# Designing a minibinder for a gluconate 2-dehydrogenase subunit 3 family protein

Our target is a gluconate 2-dehydrogenase subunit 3 family protein from Gammaproteobacteria.

Target sequence: MSNIIASNIFLSENENRTLMALLELIIPADIDRGMPSAADLDFVRYLEEFASKEIPAIKNELEILNNTAEEETGNPFFKLGNEEQREFCNQQRETNRRFVRTILVQTLNCYYQDDKVLTALGRKSGAPFPEGNEVLQGDLTLLDPVRKRGNIYRKWE

Starting binder: MSKKEKILDEFKEILAKWEKGEITLAELIRAFFELIEKNKDDFTSEEIREIAREFIKEFTEFV

A model of the two together, with the target as the first chain:
């Protein structure tokens, strides 16, 4: 089966900006540990492939977040500074339950199934680098770049 | 009791704190990430994936 639904459910510009801000807030990059931010993953593609039924609810939550932020602060969520974004989310306990059910759960699902993330988590602390061209056995998955590039293998057969 | 079960029990305690309002949502998210990072050296990548799925399952059931 080569027929992947290429969804026309792309987020509006504002929805996408809001989602990117949320993904960065939820899981920021950790350069010292080699961990990407959630915003570095193709979350929309993940939703299309594994959670397409949730997309309408996610769009609605993004719009609610922006509208509520605009009513309370004068700016949509994506224009708030990072600390304001964090504080705003923490004050919205009822919104937090819907947010958790829709966006946060899917973000965590996407993140912890991503090959880049799992490769980074499998890298052991303090492991020596190879000498004489030997590869540490536990790190072979870190040398498999083919699994990272899914954006050019769409719809070819 | 396995190391995985101990980690999940610790996460359930943190979830309960968030539900009671004792910690913020940001603190909950950080605690989830830090539990995985703190314990990653004890597990293979596949075991970490399984642990993460169990965390998400507990999280989903709690909310």
């Amino acid at each position: 089966m080569s027929n992947i639904i290429a969804s026309n459910i792309f987020l509006s510009e504002n929805e996408n900006r809001t989602l990117m801000a949320l993904l960065e807030l939820i899981i920021p990059a950790d350069i010292d540990r080699g961990m990407p931010s959630a915003a570095d993953l193709d979350f929309v593609r993940y939703l299309e492939e594994f959670a397409s039924k949730e997309i309408p609810a996610i769009k609605n939550e993004l719009e609610i977040l922006n509208n509520t932020a605009e009513e309370e602060t004068g700016n949509p969520f994506f224009k708030l500074g990072n600390e304001e974004q964090r504080e705003f989310c923490n004050q919205q306990r009822e919104t937090n339950r819907r947010f958790v059910r829709t966006i946060l759960v899917q973000t965590l699902n996407c993140y912890y199934q991503d090959d880049k993330v799992l490769t980074a988590l499998g890298r052991k602390s303090g492991a020596p680098f190879p000498e004489g061209n030997e590869v540490l056995q536990g790190d072979l998955t870190l040398l498999d770049p083919v699994r990272k590039r899914g954006n050019i293998y769409r719809k070819w057969e | 009791m396995s190391k995985k079960e101990k980690i999940l029990d610790e996460f359930k305690e943190i979830l309960a704190k968030w539900e009671k309002g004792e910690i913020t949502l940001a603190e909950l998210i950080r605690a989830f990430f830090e539990l995985i990072e703190k314990n990653k050296d004890d597990f293979t990548s596949e075991e970490i994936r399984e642990i993460a799925r169990e965390f998400i399952k507990e999280f989903t059931e709690f909310v």

Every structure and binding outcome here comes from computational prediction, with nothing measured in an assay.

## Along the second and third helices

When T60A is applied in our first step, predicted binding strengthens greatly. Thr60, in the binder's third helix, only grazes the target's Val105, whereas alanine nestles against it. The binder shifts, and its Leu25 reaches the target's Val100, while the backbone at Leu25 and Ala26 hydrogen-bonds to the target's Glu94. A few hydrophobic contacts elsewhere lapse, but the smaller side chain probably lets the helix seat better. We carry T60A forward.

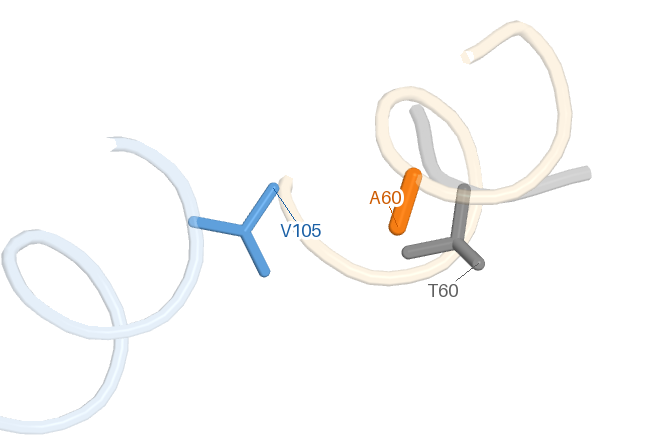
T60A beside the target's Val105, with the old binder laid onto the new pose, the old side chain gray, the new one orange and target residues blue. These views use one predicted model apiece and draw its polar contacts as dashes; the text follows the consensus of the predictions, so the two can differ.

With F33N, E54A and A60K, the binder is expected to bind less tightly, and we leave them behind. Phe33, in the second helix, lies against the target's Ile27, Leu108 and Tyr112. Asparagine instead hydrogen-bonds to Tyr112 and touches Leu121, in a different pose. Lys60 still meets Val105, and position 54 has no steady partner either way. Losing the ring may matter, but this step cannot separate the mutations.

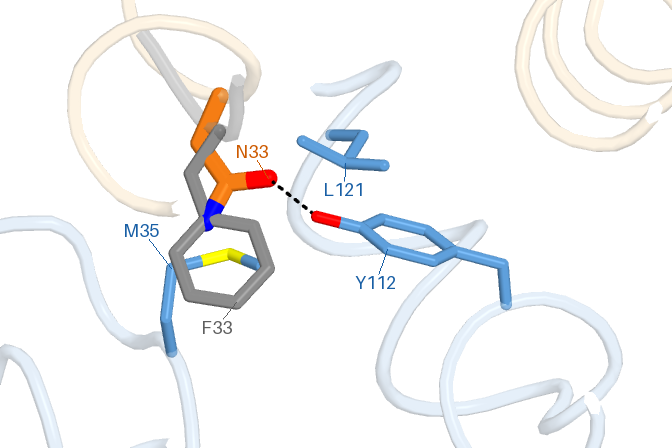
F33N with the target's Met35, Tyr112 and Leu121, the old binder laid onto the new pose.

Judged against the best design so far, the L25K variant's predicted hold is far looser. Leu25, early in the second helix, rests against the target's Arg93, Val100 and Leu104. With lysine, no reliable pose emerges. A positive charge probably suits neither the greasy patch nor the neighboring arginine.

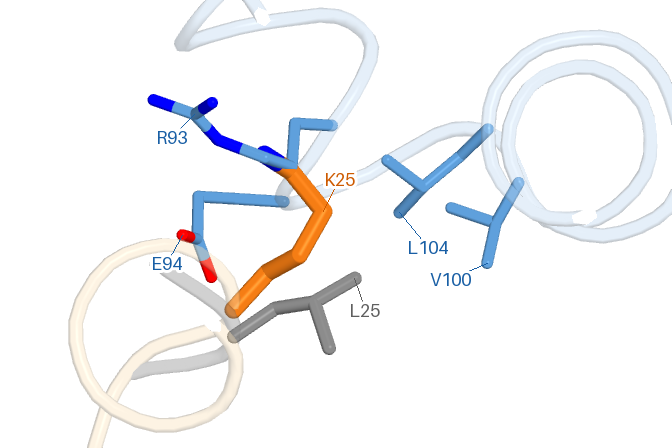
L25K with the target's Arg93, Glu94, Val100 and Leu104, the variant laid onto the earlier design's pose.

The complex bearing I36Q, K40E and V63R is likely much looser than with the best design so far. In the second helix, Gln36 only brushes the target's Tyr112, where isoleucine sat firmly. Glu40 forms a salt bridge with the target's Arg33, but gives up lysine's contacts with Leu121 and the Arg123 backbone. At the binder's tip, Arg63 makes backbone hydrogen bonds but loses valine's packing against the target's Val100 and Arg101. The new polar contacts apparently cannot repay the lost packing.

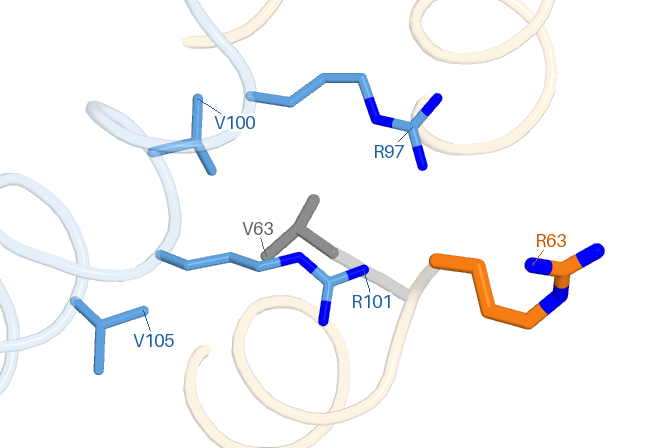
V63R with the target's Arg97, Val100, Arg101 and Val105.

The variant with T24A, F33L and V63L probably binds much worse. Position 24, in the loop before the second helix, hardly meets the target either way. Leu33 keeps the target's Ile27 and Tyr112 but loses Leu108, and Leu63 touches only Arg101. The binder's Leu25 also slips from the target's Arg93, Glu94 and Val100. Staying hydrophobic seems insufficient when the shapes change.

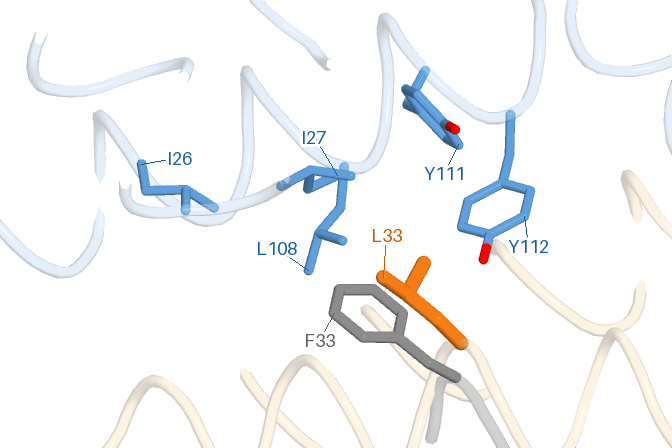
F33L with the target's Ile26, Ile27, Leu108, Tyr111 and Tyr112.

## The second helix and its flanking loops

If F43E is introduced, predicted binding weakens sharply. Phe43, in the loop between the second and third helices, hydrogen-bonds through its backbone to the target's Lys124. Glutamate makes no lasting contact, the pose moves, and the binder's Leu25 again loses partners. Because the lost bond belongs to the backbone, the ring may serve to hold the loop in shape.

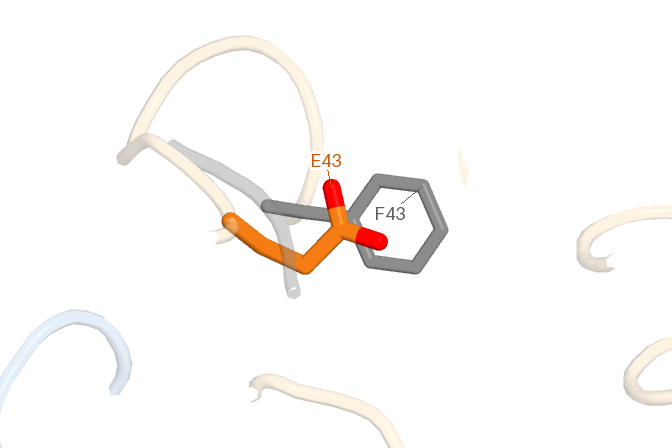
F43E, with no target residue close enough to be drawn.

When E34K is applied, binding should weaken greatly. Neither side chain at this second-helix position steadily touches the target, so local contacts do not explain the result. The binder does shift, losing hydrogen bonds from its Asp41 to the target's Ser125 and from its Ser45 to the Gly122 backbone. Perhaps the added positive charge is unwelcome on a helix that passes the target's Arg33.

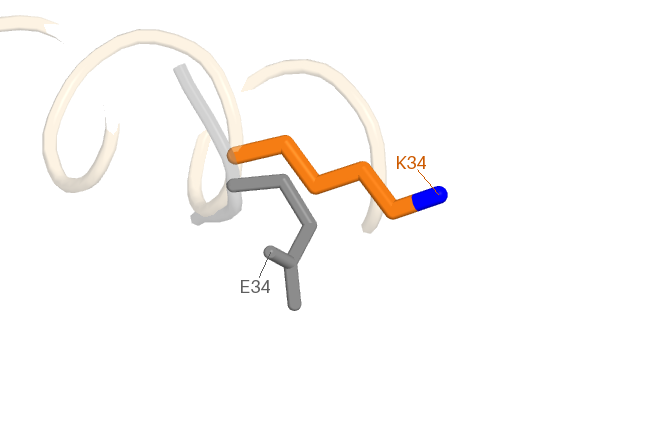
E34K, with no target residue near enough to show.

With T24Y, D41E and A60V, the binder is expected to bind far less tightly. Tyr24 gains the target's Asn90, and Val60 still touches Val105. Asp41, at the end of the second helix, lies against the target's Lys124 and Ser125 and hydrogen-bonds to the serine's side chain and backbone. The longer glutamate holds only Lys124. That loss could contribute, as could returning a branched side chain to position 60.

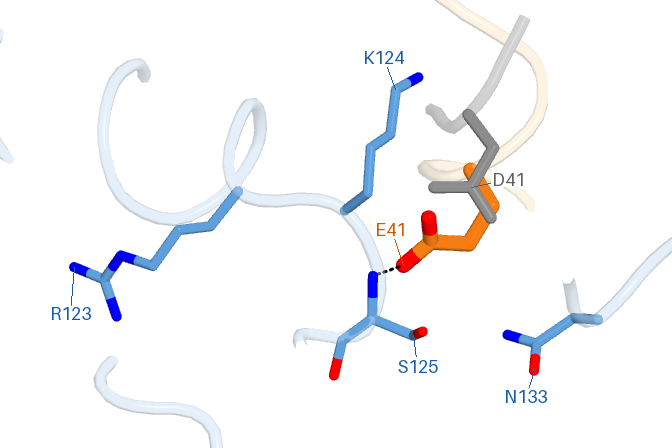
D41E with the target's Arg123, Lys124, Ser125 and Asn133.

## Around the target's Tyr112 and Ser125

Against the best design so far, the A52N variant's computed hold is far looser. Ala52, in the third helix, sits against the target's Tyr112, and with asparagine the binder finds no dependable placement. There is probably little room beside that ring for more than a methyl group.

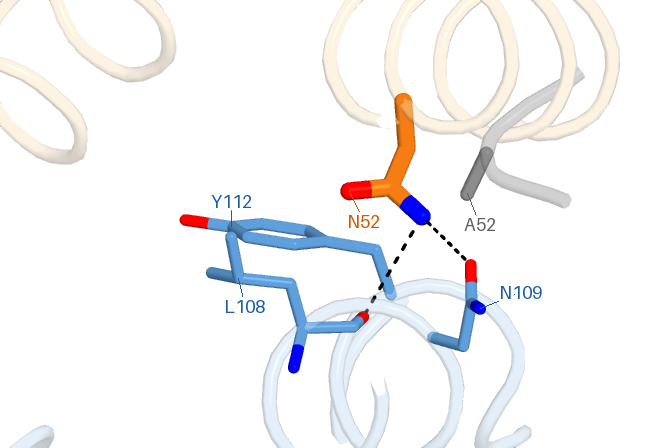
A52N with the target's Leu108, Asn109 and Tyr112.

The complex bearing K40F is likely much looser. The binder's Lys40 lays its chain against the target's Leu121 and hydrogen-bonds to the Arg123 backbone. Phenylalanine touches Leu121, Gly122 and Ser125, but its ring cannot make that bond, and the binder shifts at the expense of its Leu25 contacts. The site seems to favor a long chain tipped with a hydrogen-bond donor, which glutamate also lacked.

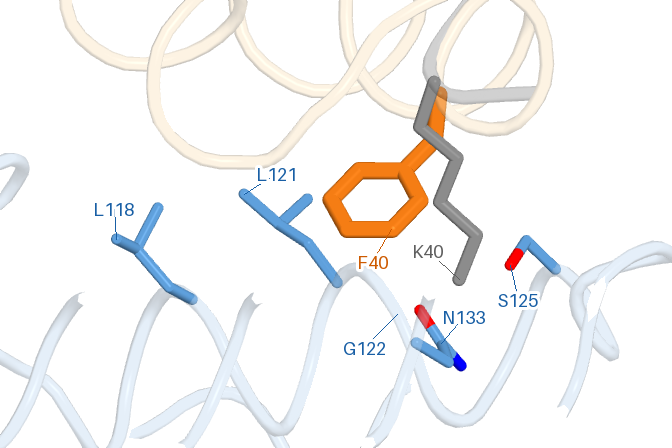
K40F with the target's Leu118, Leu121, Gly122, Ser125 and Asn133, the old binder laid onto the new pose.

The D41R variant probably binds far worse. Arginine keeps none of aspartate's contacts with the target's Lys124 and Ser125, and the displaced binder loses its backbone hydrogen bonds to the target's Glu94. This time position 41 changes alone. Together with the glutamate variant, it suggests that this loop of the target needs a short hydrogen-bond acceptor.

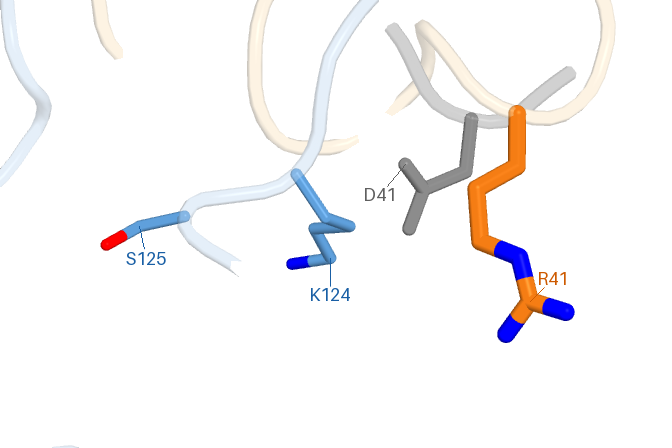
D41R with the target's Lys124 and Ser125.

If D41L, F62L and V63D are introduced, binding is predicted to weaken substantially. Leu41 is close to aspartate in size, but its side chain cannot hydrogen-bond, and it loses the target's loop. At the end of the third helix, Leu62 drops phenylalanine's backbone bond to the target's Arg97. Asp63 gains a salt bridge with the target's Arg101 but abandons Val100. Any of these losses could contribute.

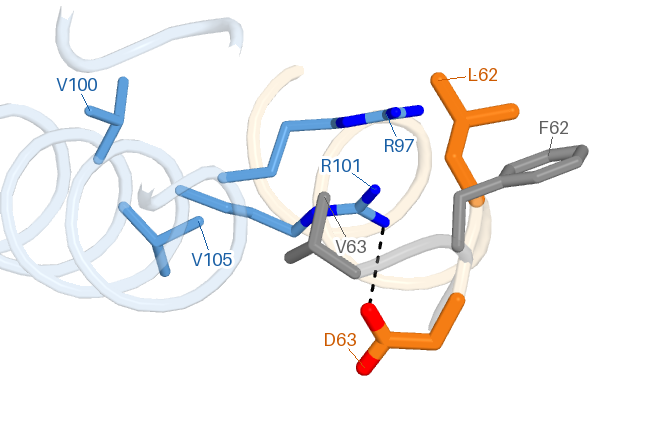
V63D and F62L with the target's Arg97, Val100, Arg101 and Val105.

## The faces of the second and third helices

When F33A is applied, binding should weaken greatly. Alanine scarcely reaches the target's Tyr112 and leaves Ile27 and Leu108 altogether. In the shifted pose, the binder's Ile29 and Phe59 take up Leu108, but its Leu25 loses Glu94 and Val100. This isolated mutation suggests that the ring's bulk matters, consistent with the asparagine and leucine variants.

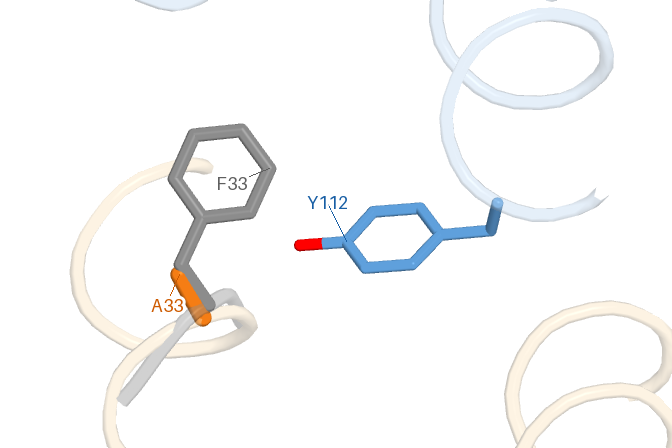
F33A beside the target's Tyr112, the old binder laid onto the new pose.

With I36V, E37Q and E46A, the binder is expected to bind more tightly. Val36 keeps the target's Tyr112 and adds Leu121. Gln37, its neighbor, gives up glutamate's salt bridge with the target's Arg33 but stays against that residue and adds Met35. Position 46, in the third helix, has no steady contact before or after.

Nearby, the binder's Arg30 gains a salt bridge with the target's Asp30, though it also approaches the like-charged Arg33. The binder's Phe33 moves from the target's Ile27 and Leu108 toward Asp30. The helix may simply fit better this way. No single mutation can take the credit, and we carry all three forward.

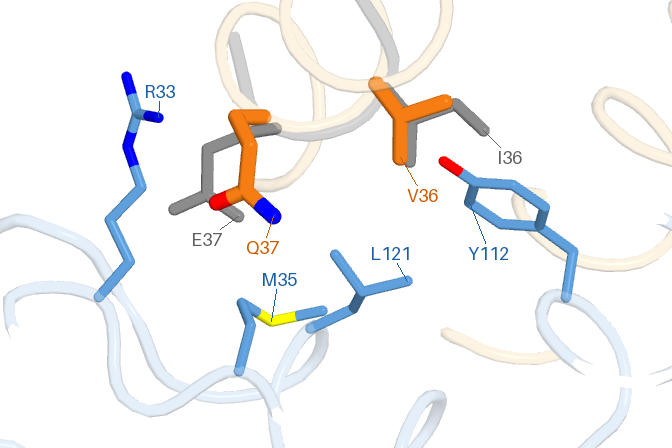
E37Q and I36V with the target's Arg33, Met35, Tyr112 and Leu121, the old binder laid onto the new pose.

Judged against this new best design so far, the variant with A26T, R30H and S45N has a far looser predicted hold. In the second helix, Thr26 loses alanine's contact with the target's Arg93, and His30 loses arginine's salt bridge with Asp30. Both now face the target's Leu140 in a shifted pose. In the third helix, Asn45 touches the target's Leu118 but lacks serine's hydrogen bond to its backbone. These losses may add up.

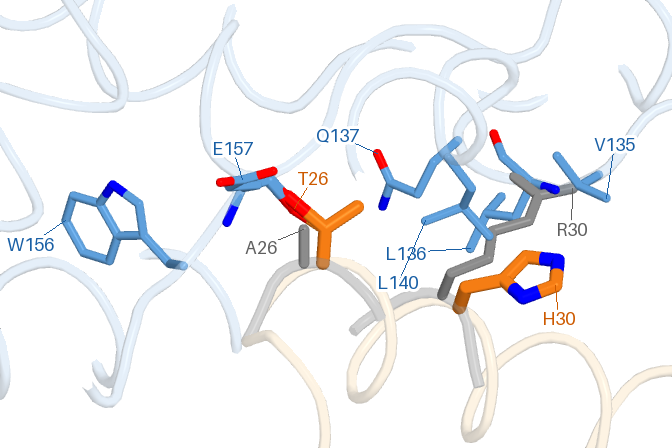
A26T and R30H with the target's Val135, Leu136, Gln137, Leu140, Trp156 and Glu157, the old binder laid onto the new pose.

The complex bearing A52I is likely much looser than with the best design so far. Isoleucine still meets the target's Tyr112, but the binder moves, and its Leu25 loses the target's Arg93, Glu94 and Val100. Polar asparagine and hydrophobic isoleucine both fare poorly here, which points to size as the limit.

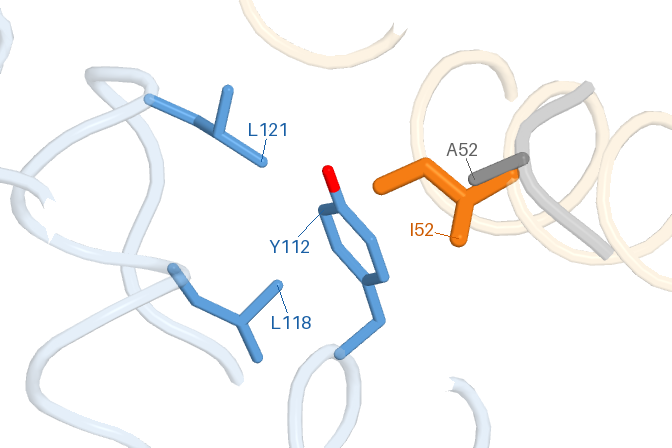
A52I with the target's Tyr112, Leu118 and Leu121, the old binder laid onto the new pose.

## What the target wants

The best design overall carries T60A, I36V, E37Q and E46A. It is predicted to bind far better than the starting binder, with a confidently modelled interface.

Final binder: MSKKEKILDEFKEILAKWEKGEITLAELIRAFFELVQKNKDDFTSAEIREIAREFIKEFAEFV

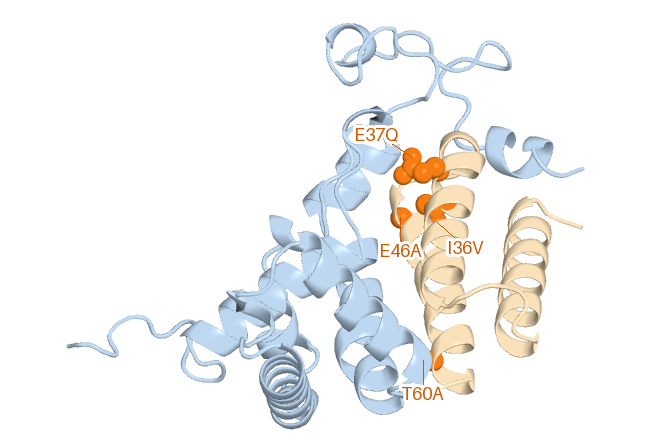
The final complex, with the target pale blue, the binder pale orange and side chains that differ from the start as orange spheres.

The predictions favor a hydrophobic face on the binder's second and third helices. Leu25 covers the target's Val100 and Leu104, the large ring of Phe33 ends up against Met35 and Tyr111, and Val36 meets Tyr112 and Leu121. Ile56 and Phe59, never varied, line the same target helix, and Val63 reaches its Val100 and Arg101. Where the third helix comes closest, alanine is favored: Ala52 against the target's Tyr112 and Ala60 against Val105.

At the edge, the predictions favor precise polar contacts, with the binder's long Lys40 reaching the target's Arg123 backbone and its short Asp41 holding Ser125. They also support keeping the binder's Glu34 and Phe43 and, less certainly, Arg30, Gln37 and Ser45.

They argue against charge at binder position 25, shrinking Phe33, enlarging Ala52, and trading established packing or hydrogen bonds for a new salt bridge. Many weaker variants disturb Leu25 from far away, so a mutation is best judged by how the whole binder sits.